The target is a putative stress protein (General stress protein 26) from Cyclobacteriaceae.

Target sequence: MLFHEQESLSEIFHSVRHELHRGALDHKHPFRYIALATQTEEDLDLRYVVLREVDDDLNFYIFSDSRTRKVFHANTNPKVAVLLYHPNKKIQIRVKGQATVHQRDDLSTKMWTRVQGDGKKAYNPRVAPGSRIAHPEEAHQWPETMDDENFTVIKISPNHIDALQLNAQEHLRVEFSKNNDDWEMNWIAP

Starting nanobody, numbered sequentially like the target: QVQLQESGGGLEQPGGSLRLSCATSGVLDGFMRVGWYRQAPGKQRELVATFIGKDMPVYADFVEGRFTISRDNAKNTVYLQMNGLRPEDTAVYYCHAKDLLDELPPQDQYWGQGTQVTVSS

This is the structural model for those sequences.
């Protein structure tokens, strides 16, 4: 279990932050791949993304191609949700927040330096992700020179975190809500 | 530029212990993260342990309570106490530090040169 009934809310928040940071730092951690929900008024979509960075303020950073639906959604409506699950610790974490899209700015340029070697291919396919193709090999085309033209960083600034600790006997649930740079903490019914 | 200098690596037997040190030229409390990664031959570099801010240590799962990260702020030094060593722990161990993201120099991560840890089979 990640947390127990006898712990204070501050101790539980510390444990939740610890696991979120591990998701970005340890490529084998179950939070490495997270489910990201994005929307417009006319569309709702969900997919796994790689959790690339978590900073001291708990902002999440993911990488994308600018031509994807998630980038279009985030530019249109910044409200997003993230779902994380740890199968061994039996904890579900739900995060709500605001997305900002970073393309060819200081942040995205800095993050591009971390994409090495063949990893650059993920952001340089000649055929835009999600395009219809007649045969699979049509999507296997890359330029000779890889650049950051389509490289995009989505920064997610959390304002609400809901942690559900499954326990065969008694489930535990806590919420953390950001208000004016402070986190309010509450037990809530599972 | 932040400079990181590792020491304390060496050859050890299974079940043995080593203590790694990383002296930094920067103030430890000024880093978003400071800690240890490792790279075995033919493998990707992976987290071992790091501090987040001043007081939150984070460990990789494979550590299994065998390693402990600690710090001495007066000496600007971070330590990794490695107990219960296994042949699988054989790797180059790197000190790593990361500045806050809102400090926008071109370089926000720093690596030491590495120290070899070898655990005989």
């Amino acid at each position: 279990m990640l947390f127990h009934e006898q712990e204070s809310l501050s101790e539980i928040f510390h444990s939740v932050r610890h696991e979120l940071h591990r998701g970005a730092l340890d490529h084998k951690h179950p939070f490495r791949y997270i489910a990201l929900a994005t929307q417009t008024e006319e569309d709702l979509d969900l997919r796994y993304v790689v959790l690339r960075e978590v900073d001291d303020d708990l902002n999440f950073y993911i990488f994308s191609d600018s031509r994807t639906r998630k980038v279009f959604h985030a530019n249109t409506n910044p409200k997003v949700a993230v779902l994380l699950y740890h199968p061994n610790k039996k904890i579900q974490i739900r995060v709500k927040g605001q997305a900002t899209v970073h393309q060819r700015d200081d942040l995205s340029t800095k993050m591009w330096t971390r994409v090495q070697g063949d990893g650059k291919k993920a952001y340089n396919p000649r055929v835009a992700p999600g395009s219809r193709i007649a045969h699979p090999e049509e999507a296997h085309q890359w330029p000779e020179t890889m650049d950051d033209e389509n490289f995009t960083v989505i920064k997610i600034s959390p304002n609400h975190i809901d942690a559900l600790q499954l326990n065969a006997q008694e489930h535990l649930r806590v919420e953390f809500s950001k208000n004016n740079d402070d986190w309010e903490m509450n037990w809530i019914a599972p | 530029q932040v400079q990181l200098q590792e020491s304390g690596g060496g050859l050890e037997q299974p079940g043995g212990s080593l203590r790694l040190s990383c002296a930094t030229s920067g103030v430890l409390d000024g880093f978003m993260r400071v800690g240890w990664y490792r790279q075995a031959p033919g493998k990707q570099r992976e987290l071992v342990a790091t501090f987040i801010g001043k007081d939150m240590p984070v460990y990789a799962d494979f550590v299994e309570g065998r390693f402990t990260i600690s710090r001495d702020n007066a000496k600007n030094t971070v330590y990794l106490q490695m107990n219960g060593l296994r042949p699988e722990d054989t790797a180059v161990y790197y000190c790593h530090a990361k500045d806050l993201l809102d400090e926008l120099p071109p370089q926000d991560q720093y690596w030491g040169q590495g120290t070899q840890v070898t655990v005989s089979s």

Every structure and binding outcome here comes from prediction, and none has been measured.

The first mutant is M32F/Y59D/L104V. In the starting binder, Met32 rests against target Asp55 and Asp56, the Tyr59 backbone hydrogen-bonds to target Arg22, and Leu104 touches target Asp106. Put simply, the trio is predicted to make this binder stick less tightly. No reliable binding mode emerges, so blame cannot be assigned, though a rigid phenylalanine may fit less easily than flexible methionine. The starting design remains the parent.

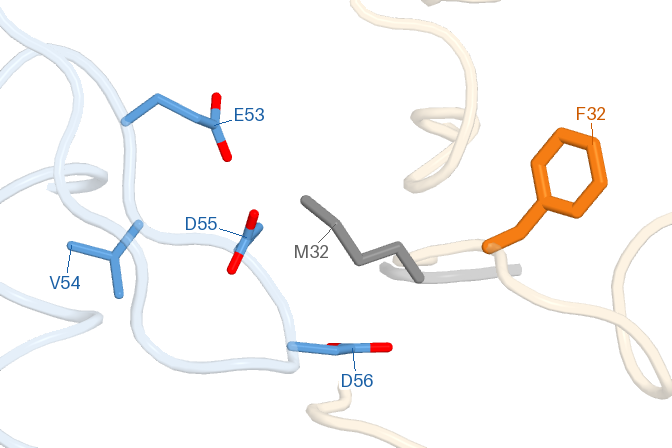
M32F overlaid on the parent's pose near target Asp55 and Asp56, with the old side chain gray, the new one orange and target residues blue. The close-ups each come from a single predicted structure, whose polar contacts are dashed; the text counts only contacts that most of the models share.

L100H/L101I changes two neighbors in CDR3: Leu100 grazes target Asp56, and Leu101 lies against target Tyr61. The double mutation greatly boosts predicted affinity. His100 hydrogen-bonds to target Asp56, Ile101 contacts target Glu53, Tyr61 and Met111, and both make backbone hydrogen bonds to target Lys110. Binder Ile52 also reaches target Asp56. A polar side chain beside the aspartate and broader packing next door could both help. This mutant becomes the parent.

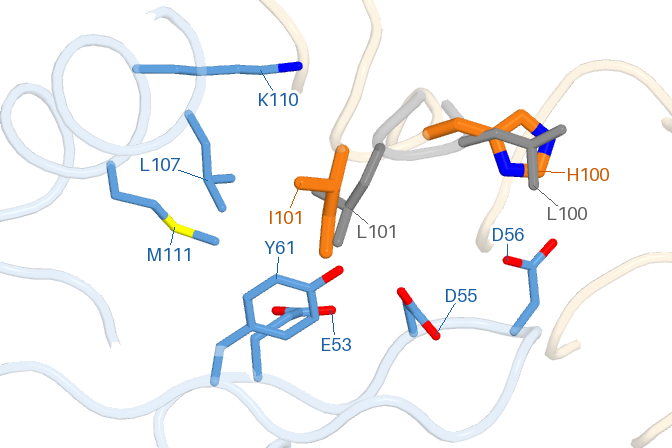
L100H and L101I among target Glu53, Asp56, Tyr61, Lys110 and Met111.

In I52V/D108S, the outgoing Ile52 touches target His21 and Asp56, while Asp108 forms a salt bridge with target Lys110. It would seem that the pair leaves predicted affinity about where it was. Val52 keeps both contacts, whereas Ser108 only brushes the lysine. The salt bridge therefore appears dispensable here, as exposed ion pairs often are. The parent is retained.

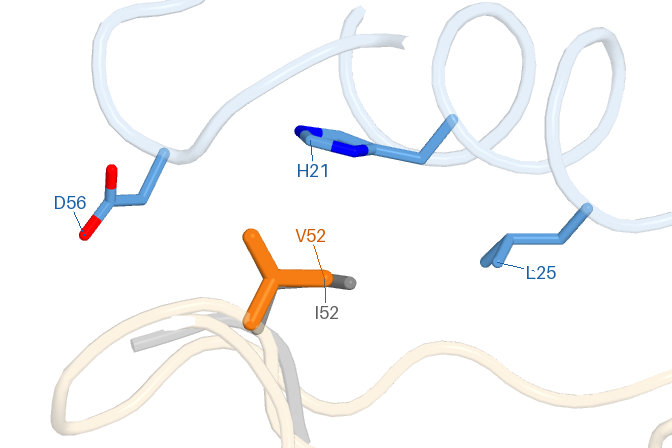
I52V beside target His21, Leu25 and Asp56.

Next comes R33P/P57L/V58N. Binder Arg33 lies on target Leu25 and pairs with target Glu53, Pro57 skims target His14 and His18, and Val58 meets target His18 and Arg22. These mutations are predicted to make the binder stick far less tightly, and are dropped. The model cannot place the mutant convincingly. Proline at 33 removes a charge pair and may distort the backbone, but the other changes could contribute.

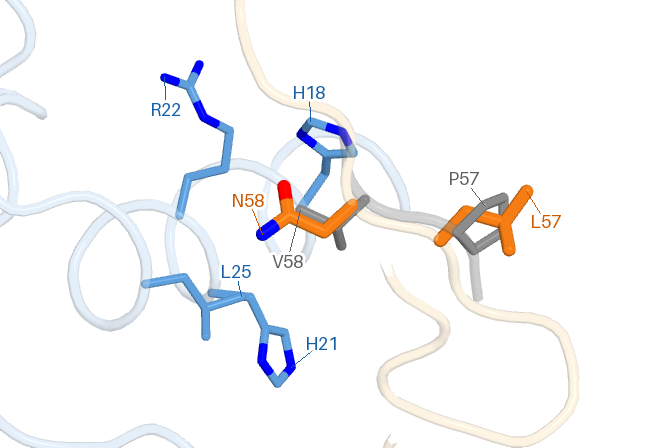
P57L and V58N overlaid on the parent's pose by target His18, His21, Arg22 and Leu25.

R33K/K98F/D108Q replaces the binder's salt-bridge partners for target Glu53 and Lys110, along with Lys98, which sits near the similarly charged target Arg114. The combination severely compromises predicted affinity and is discarded. With no dependable complex to inspect, the cause is uncertain. Lysine preserves the charge at 33, but may not reproduce arginine's reach and hydrogen-bonding geometry.

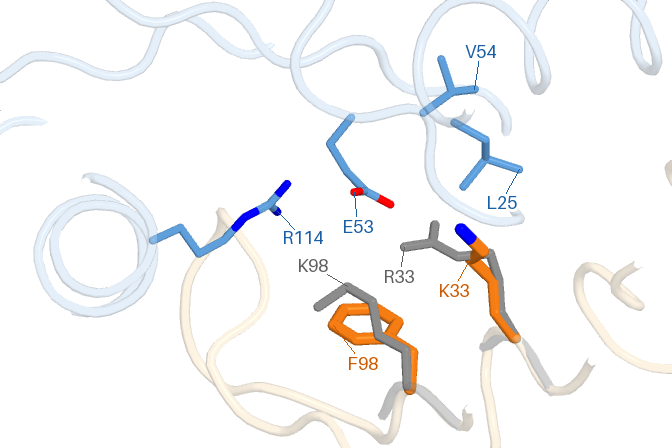
R33K and K98F overlaid on the parent's pose, with target Leu25, Glu53 and Arg114.

G53D/D108T adds a side chain at binder Gly53, which scarcely meets target Asp56, and again alters the partner of target Lys110. It would seem that this leaves predicted affinity much lower, so the parent stays. The docking is unresolved. Since serine is tolerated at 108, suspicion leans toward the new aspartate, whose short side chain could hold negative charge close to target Asp56. Threonine is not cleared, however.

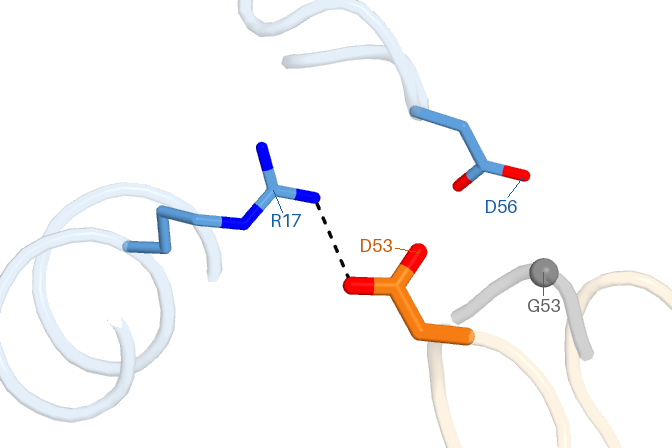
G53D near target Arg17 and Asp56.

M32P/Y59R/I101L touches all three CDRs. Met32 contacts target Asp55 and Asp56, the Tyr59 backbone now bonds to target His18, and Ile101 sits among target Glu53, Tyr61 and Met111. Put simply, this mutant is expected to stick much less tightly, and it is set aside. It has no trustworthy pose. Proline could strain CDR1, and arginine brings positive charge toward a helix carrying target Arg17 and Arg22.

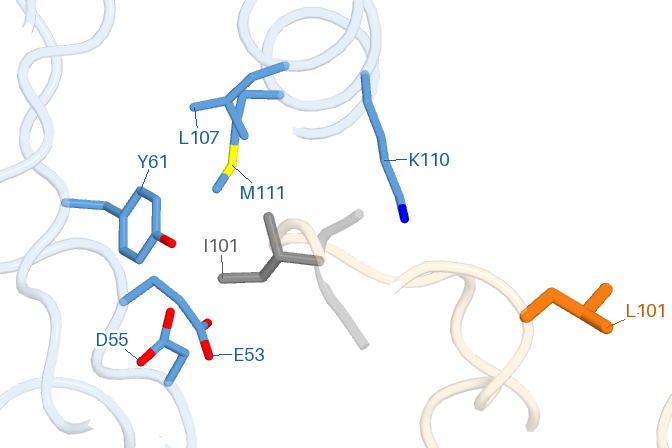
I101L overlaid on the parent's pose among target Glu53, Tyr61, Leu107 and Met111.

I52H/G53N alters adjacent CDR2 residues, the isoleucine against target His21 and Asp56 and the glycine at the edge of that aspartate. The mutations sharply compromise computed affinity and are not kept. No clear binding arrangement is found. Isoleucine and valine both serve at 52, so that spot may prefer a compact aliphatic group to a polar ring, although Asn53 could equally be responsible.

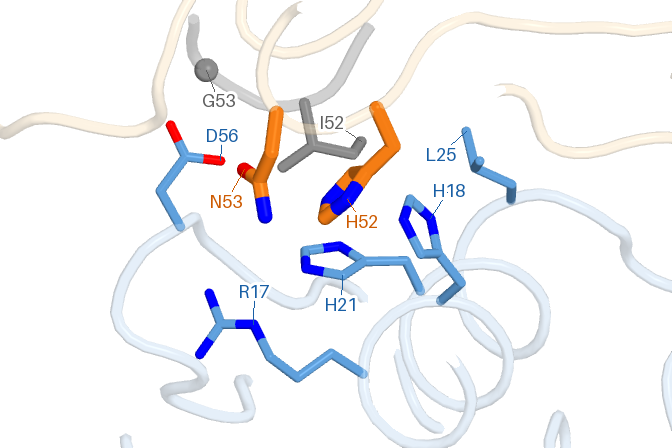
I52H and G53N with target Arg17, His18, His21 and Asp56.

I101D/D102E/D108F stays within CDR3. Ile101 contacts target Glu53, Tyr61 and Met111, Asp102 lightly touches target Lys110, and Asp108 pairs with that lysine. It would seem that these changes leave predicted affinity far lower, and the parent stands. The mutant lacks a credible pose. Asp101 is a plausible culprit, since it would put a carboxylate on a largely hydrophobic patch beside a target glutamate.

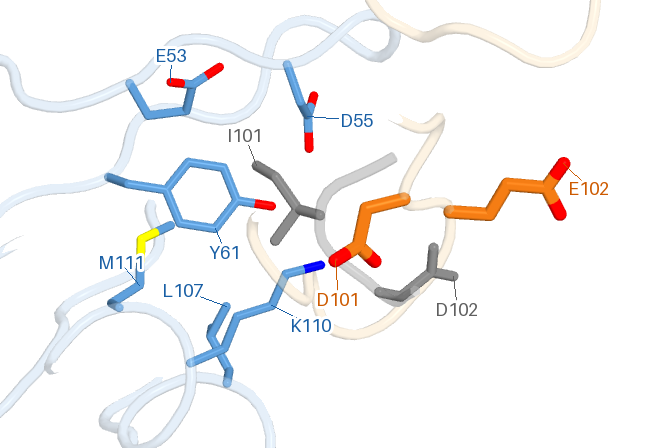
I101D and D102E overlaid on the parent's pose near target Glu53, Tyr61, Lys110 and Met111.

G53K/I101V revisits the glycine near target Asp56 and the isoleucine on target Tyr61 and Met111. The prediction is that this binder sticks far less tightly, so neither mutation is retained. Its placement is again uncertain. Lysine might complement target Asp56 but could be repelled by nearby target Arg17, and valine may be too short to fill the hydrophobic patch.

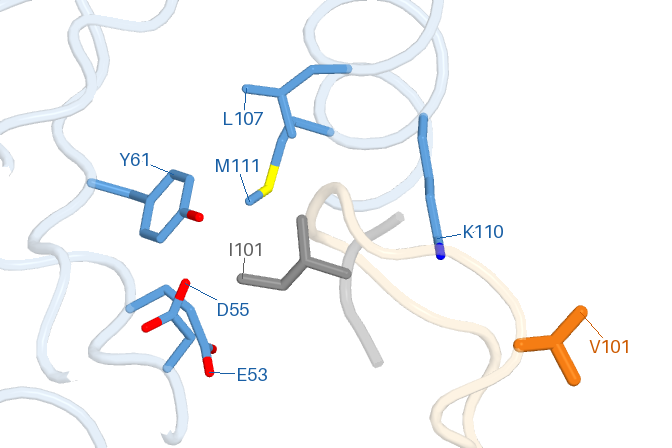
I101V overlaid on the parent's pose beside target Tyr61, Leu107 and Met111.

K98R/I101L exchanges the lysine near target Arg114 and the isoleucine touching target Glu53, Tyr61 and Met111. The double mutation boosts predicted affinity. Arg98 now lies against target Arg114 despite their shared charge, as flat guanidinium groups sometimes can, and binder Asp108 forms a salt bridge with that same target arginine. Leu101 contacts target Tyr61, Leu107 and Met111, giving up the glutamate contact and the backbone bond to target Lys110.

Either change could supply the gain. Leucine's success here suggests that M32P/Y59R/I101L suffers mainly from its other mutations. This mutant is the new parent.

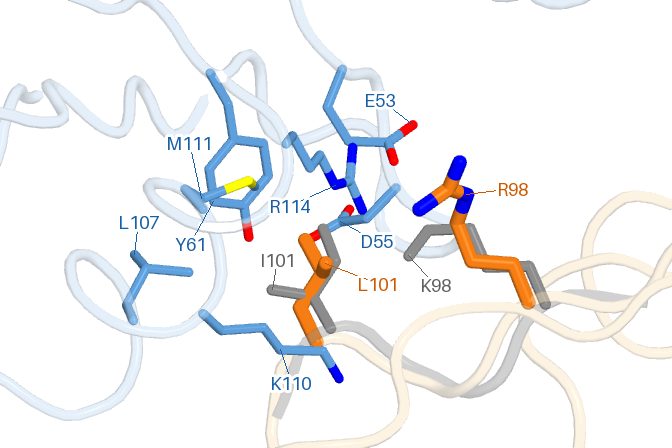
K98R and I101L with target Tyr61, Leu107, Met111 and Arg114.

In G53E/V58H/L104P, the outgoing Gly53 hardly touches target Asp56, Val58 rests on target His18 and Arg22, and Leu104 contacts target Asp106. It would seem that the three leave predicted affinity higher. Binder Glu53 forms a salt bridge with target Arg17, a hydrogen bond to target His21 and a backbone hydrogen bond to target Asp56. Its length may let it reach partners that aspartate cannot. His58 hydrogen-bonds to target His18 and Asp26 while packing against target Arg22 and Leu25.

Pro104 makes little contact, but binder Pro105 settles onto target Asp106 and Thr109, and binder Thr50 meets target Leu25. Binder Met32 and Ile52 lose target Asp56, and binder Met56 loses target His21. The new polar bonds plausibly outweigh those losses, though no mutation can be credited alone. All three enter the parent.

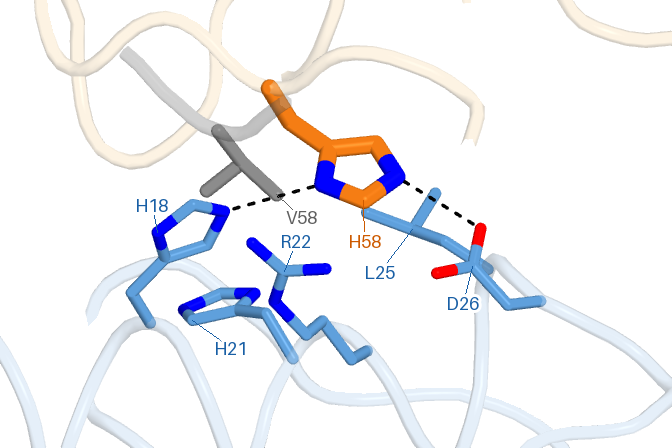
V58H among target His18, His21, Arg22, Leu25 and Asp26.

H58D/R98E puts acids in place of the histidine bonded to target His18 and Asp26 and the arginine against target Arg114. Put simply, the pair is predicted to make the binder stick much less tightly, and is rejected. No convincing complex forms in the model. Asp58 would lose the ring's packing and could repel target Asp26. Whatever attraction Glu98 offers target Arg114 does not rescue the mutant.

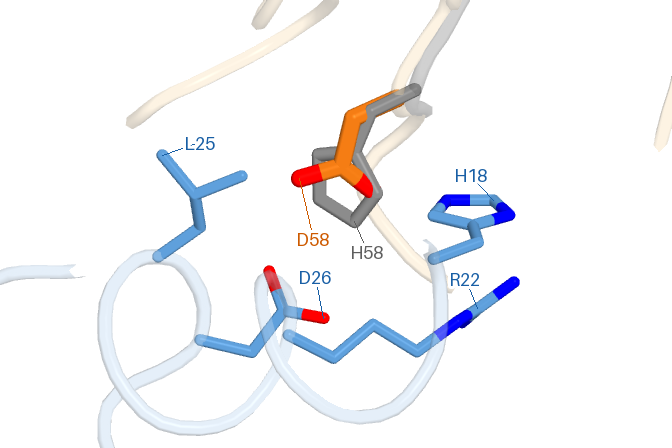
H58D overlaid on the parent's pose by target His18, Arg22, Leu25 and Asp26.

E53Q/R98S/L101F changes the binder residues engaging, respectively, target Arg17 and His21, target Arg114, and target Tyr61 and Met111. The mutations heavily compromise expected affinity, leaving the parent in place. The pose is unreliable, but glutamine cannot make the salt bridge, serine probably falls short of target Arg114, and phenylalanine adds bulk.

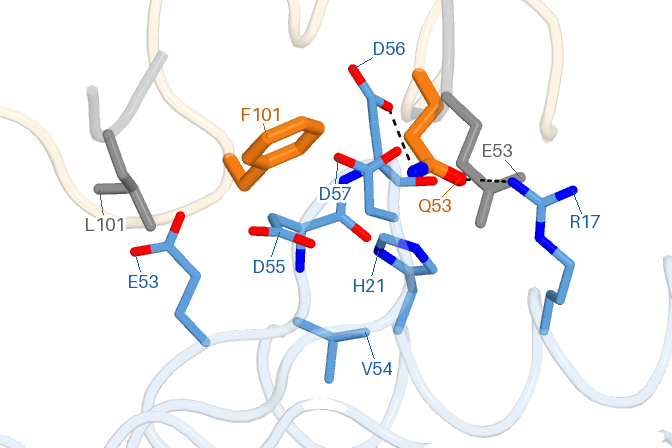
E53Q and L101F, shown with target Arg17, His21, Glu53 and Asp56.

L101F/P105Y replaces the leucine on target Tyr61 and Met111 and the proline on target Asp106, Thr109 and Lys110. It would seem that the two leave predicted affinity much lower, and they are not adopted. Here the contacts can be read. Phe101 touches target Glu53, Tyr61, Leu107 and Met111, while Tyr105 loses proline's packing. Both make backbone bonds to target Lys110, but binder His100 and Gln107 lose theirs. With gains as well as losses, the contacts do not fully explain the drop; the loop may fit less well without its proline.

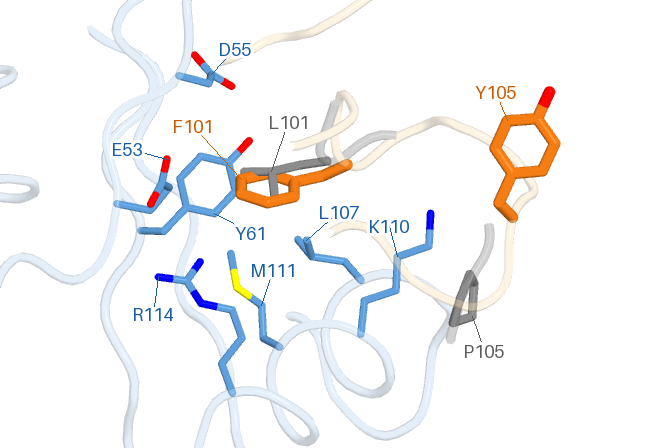
L101F and P105Y near target Tyr61, Leu107, Lys110 and Met111.

P57S/R98W/L101W alters a proline that grazes target His18, the arginine on target Arg114, and the leucine on target Tyr61 and Met111. This mutant is modelled as sticking far less tightly, and the parent is kept. No well-defined pose results. Two tryptophans may overcrowd the CDR3 interface, and serine could loosen CDR2.

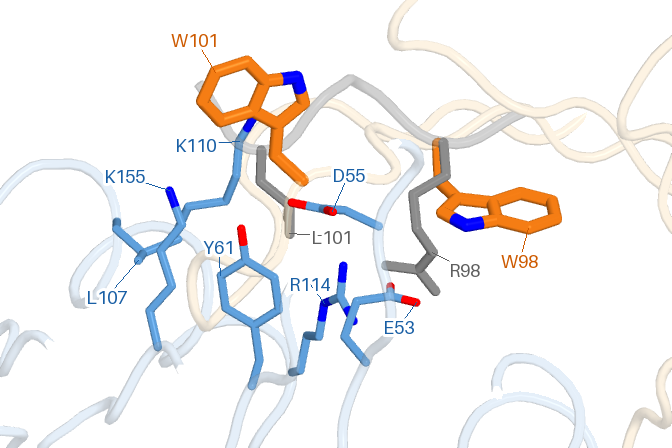
R98W and L101W overlaid on the parent's pose with target Tyr61, Leu107, Lys110 and Arg114.

The best design carries G53E/V58H/K98R/L100H/L104P, with position 101 back at leucine. It has a confidently modelled interface and is predicted to bind far better than the starting nanobody.

Final sequence: QVQLQESGGGLEQPGGSLRLSCATSGVLDGFMRVGWYRQAPGKQRELVATFIEKDMPHYADFVEGRFTISRDNAKNTVYLQMNGLRPEDTAVYYCHARDHLDEPPPQDQYWGQGTQVTVSS

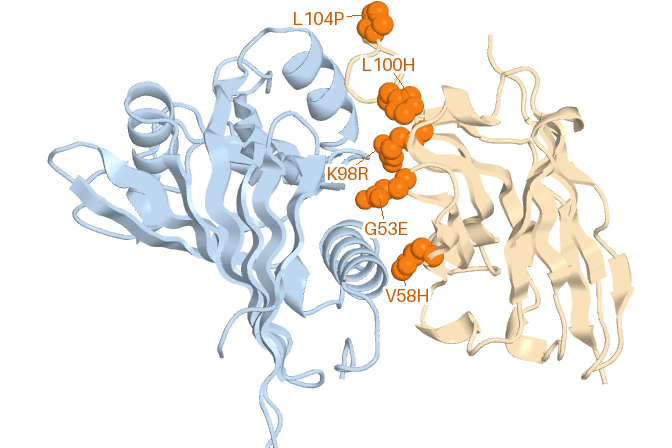
The final complex, with the target pale blue, the binder pale orange and side chains that differ from the start as orange spheres.

Against this target, the predictions favor a binder that grips two helices and the strand region between them. Along the target helix from His14 to Leu25, they favor a long acidic side chain at binder 53, a hydrogen-bonding ring at 58 and a compact aliphatic residue at 52. Binder Met32 and Arg33 are worth preserving opposite target Asp55 and Glu53. In CDR3, they favor arginine at 98 against target Arg114, histidine at 100, leucine or isoleucine at 101 over target Tyr61 and Met111, and prolines at 104 and 105, with backbone bonds to target Lys110. Binder 108 tolerates serine, at least before its aspartate pairs with target Arg114.

The predictions discourage proline at binder 32 or 33, short polar or positive side chains at 53, acid at 58, and charged, undersized or aromatic residues at 101. Because every mutation is tested in company, these preferences remain inferences from combinations.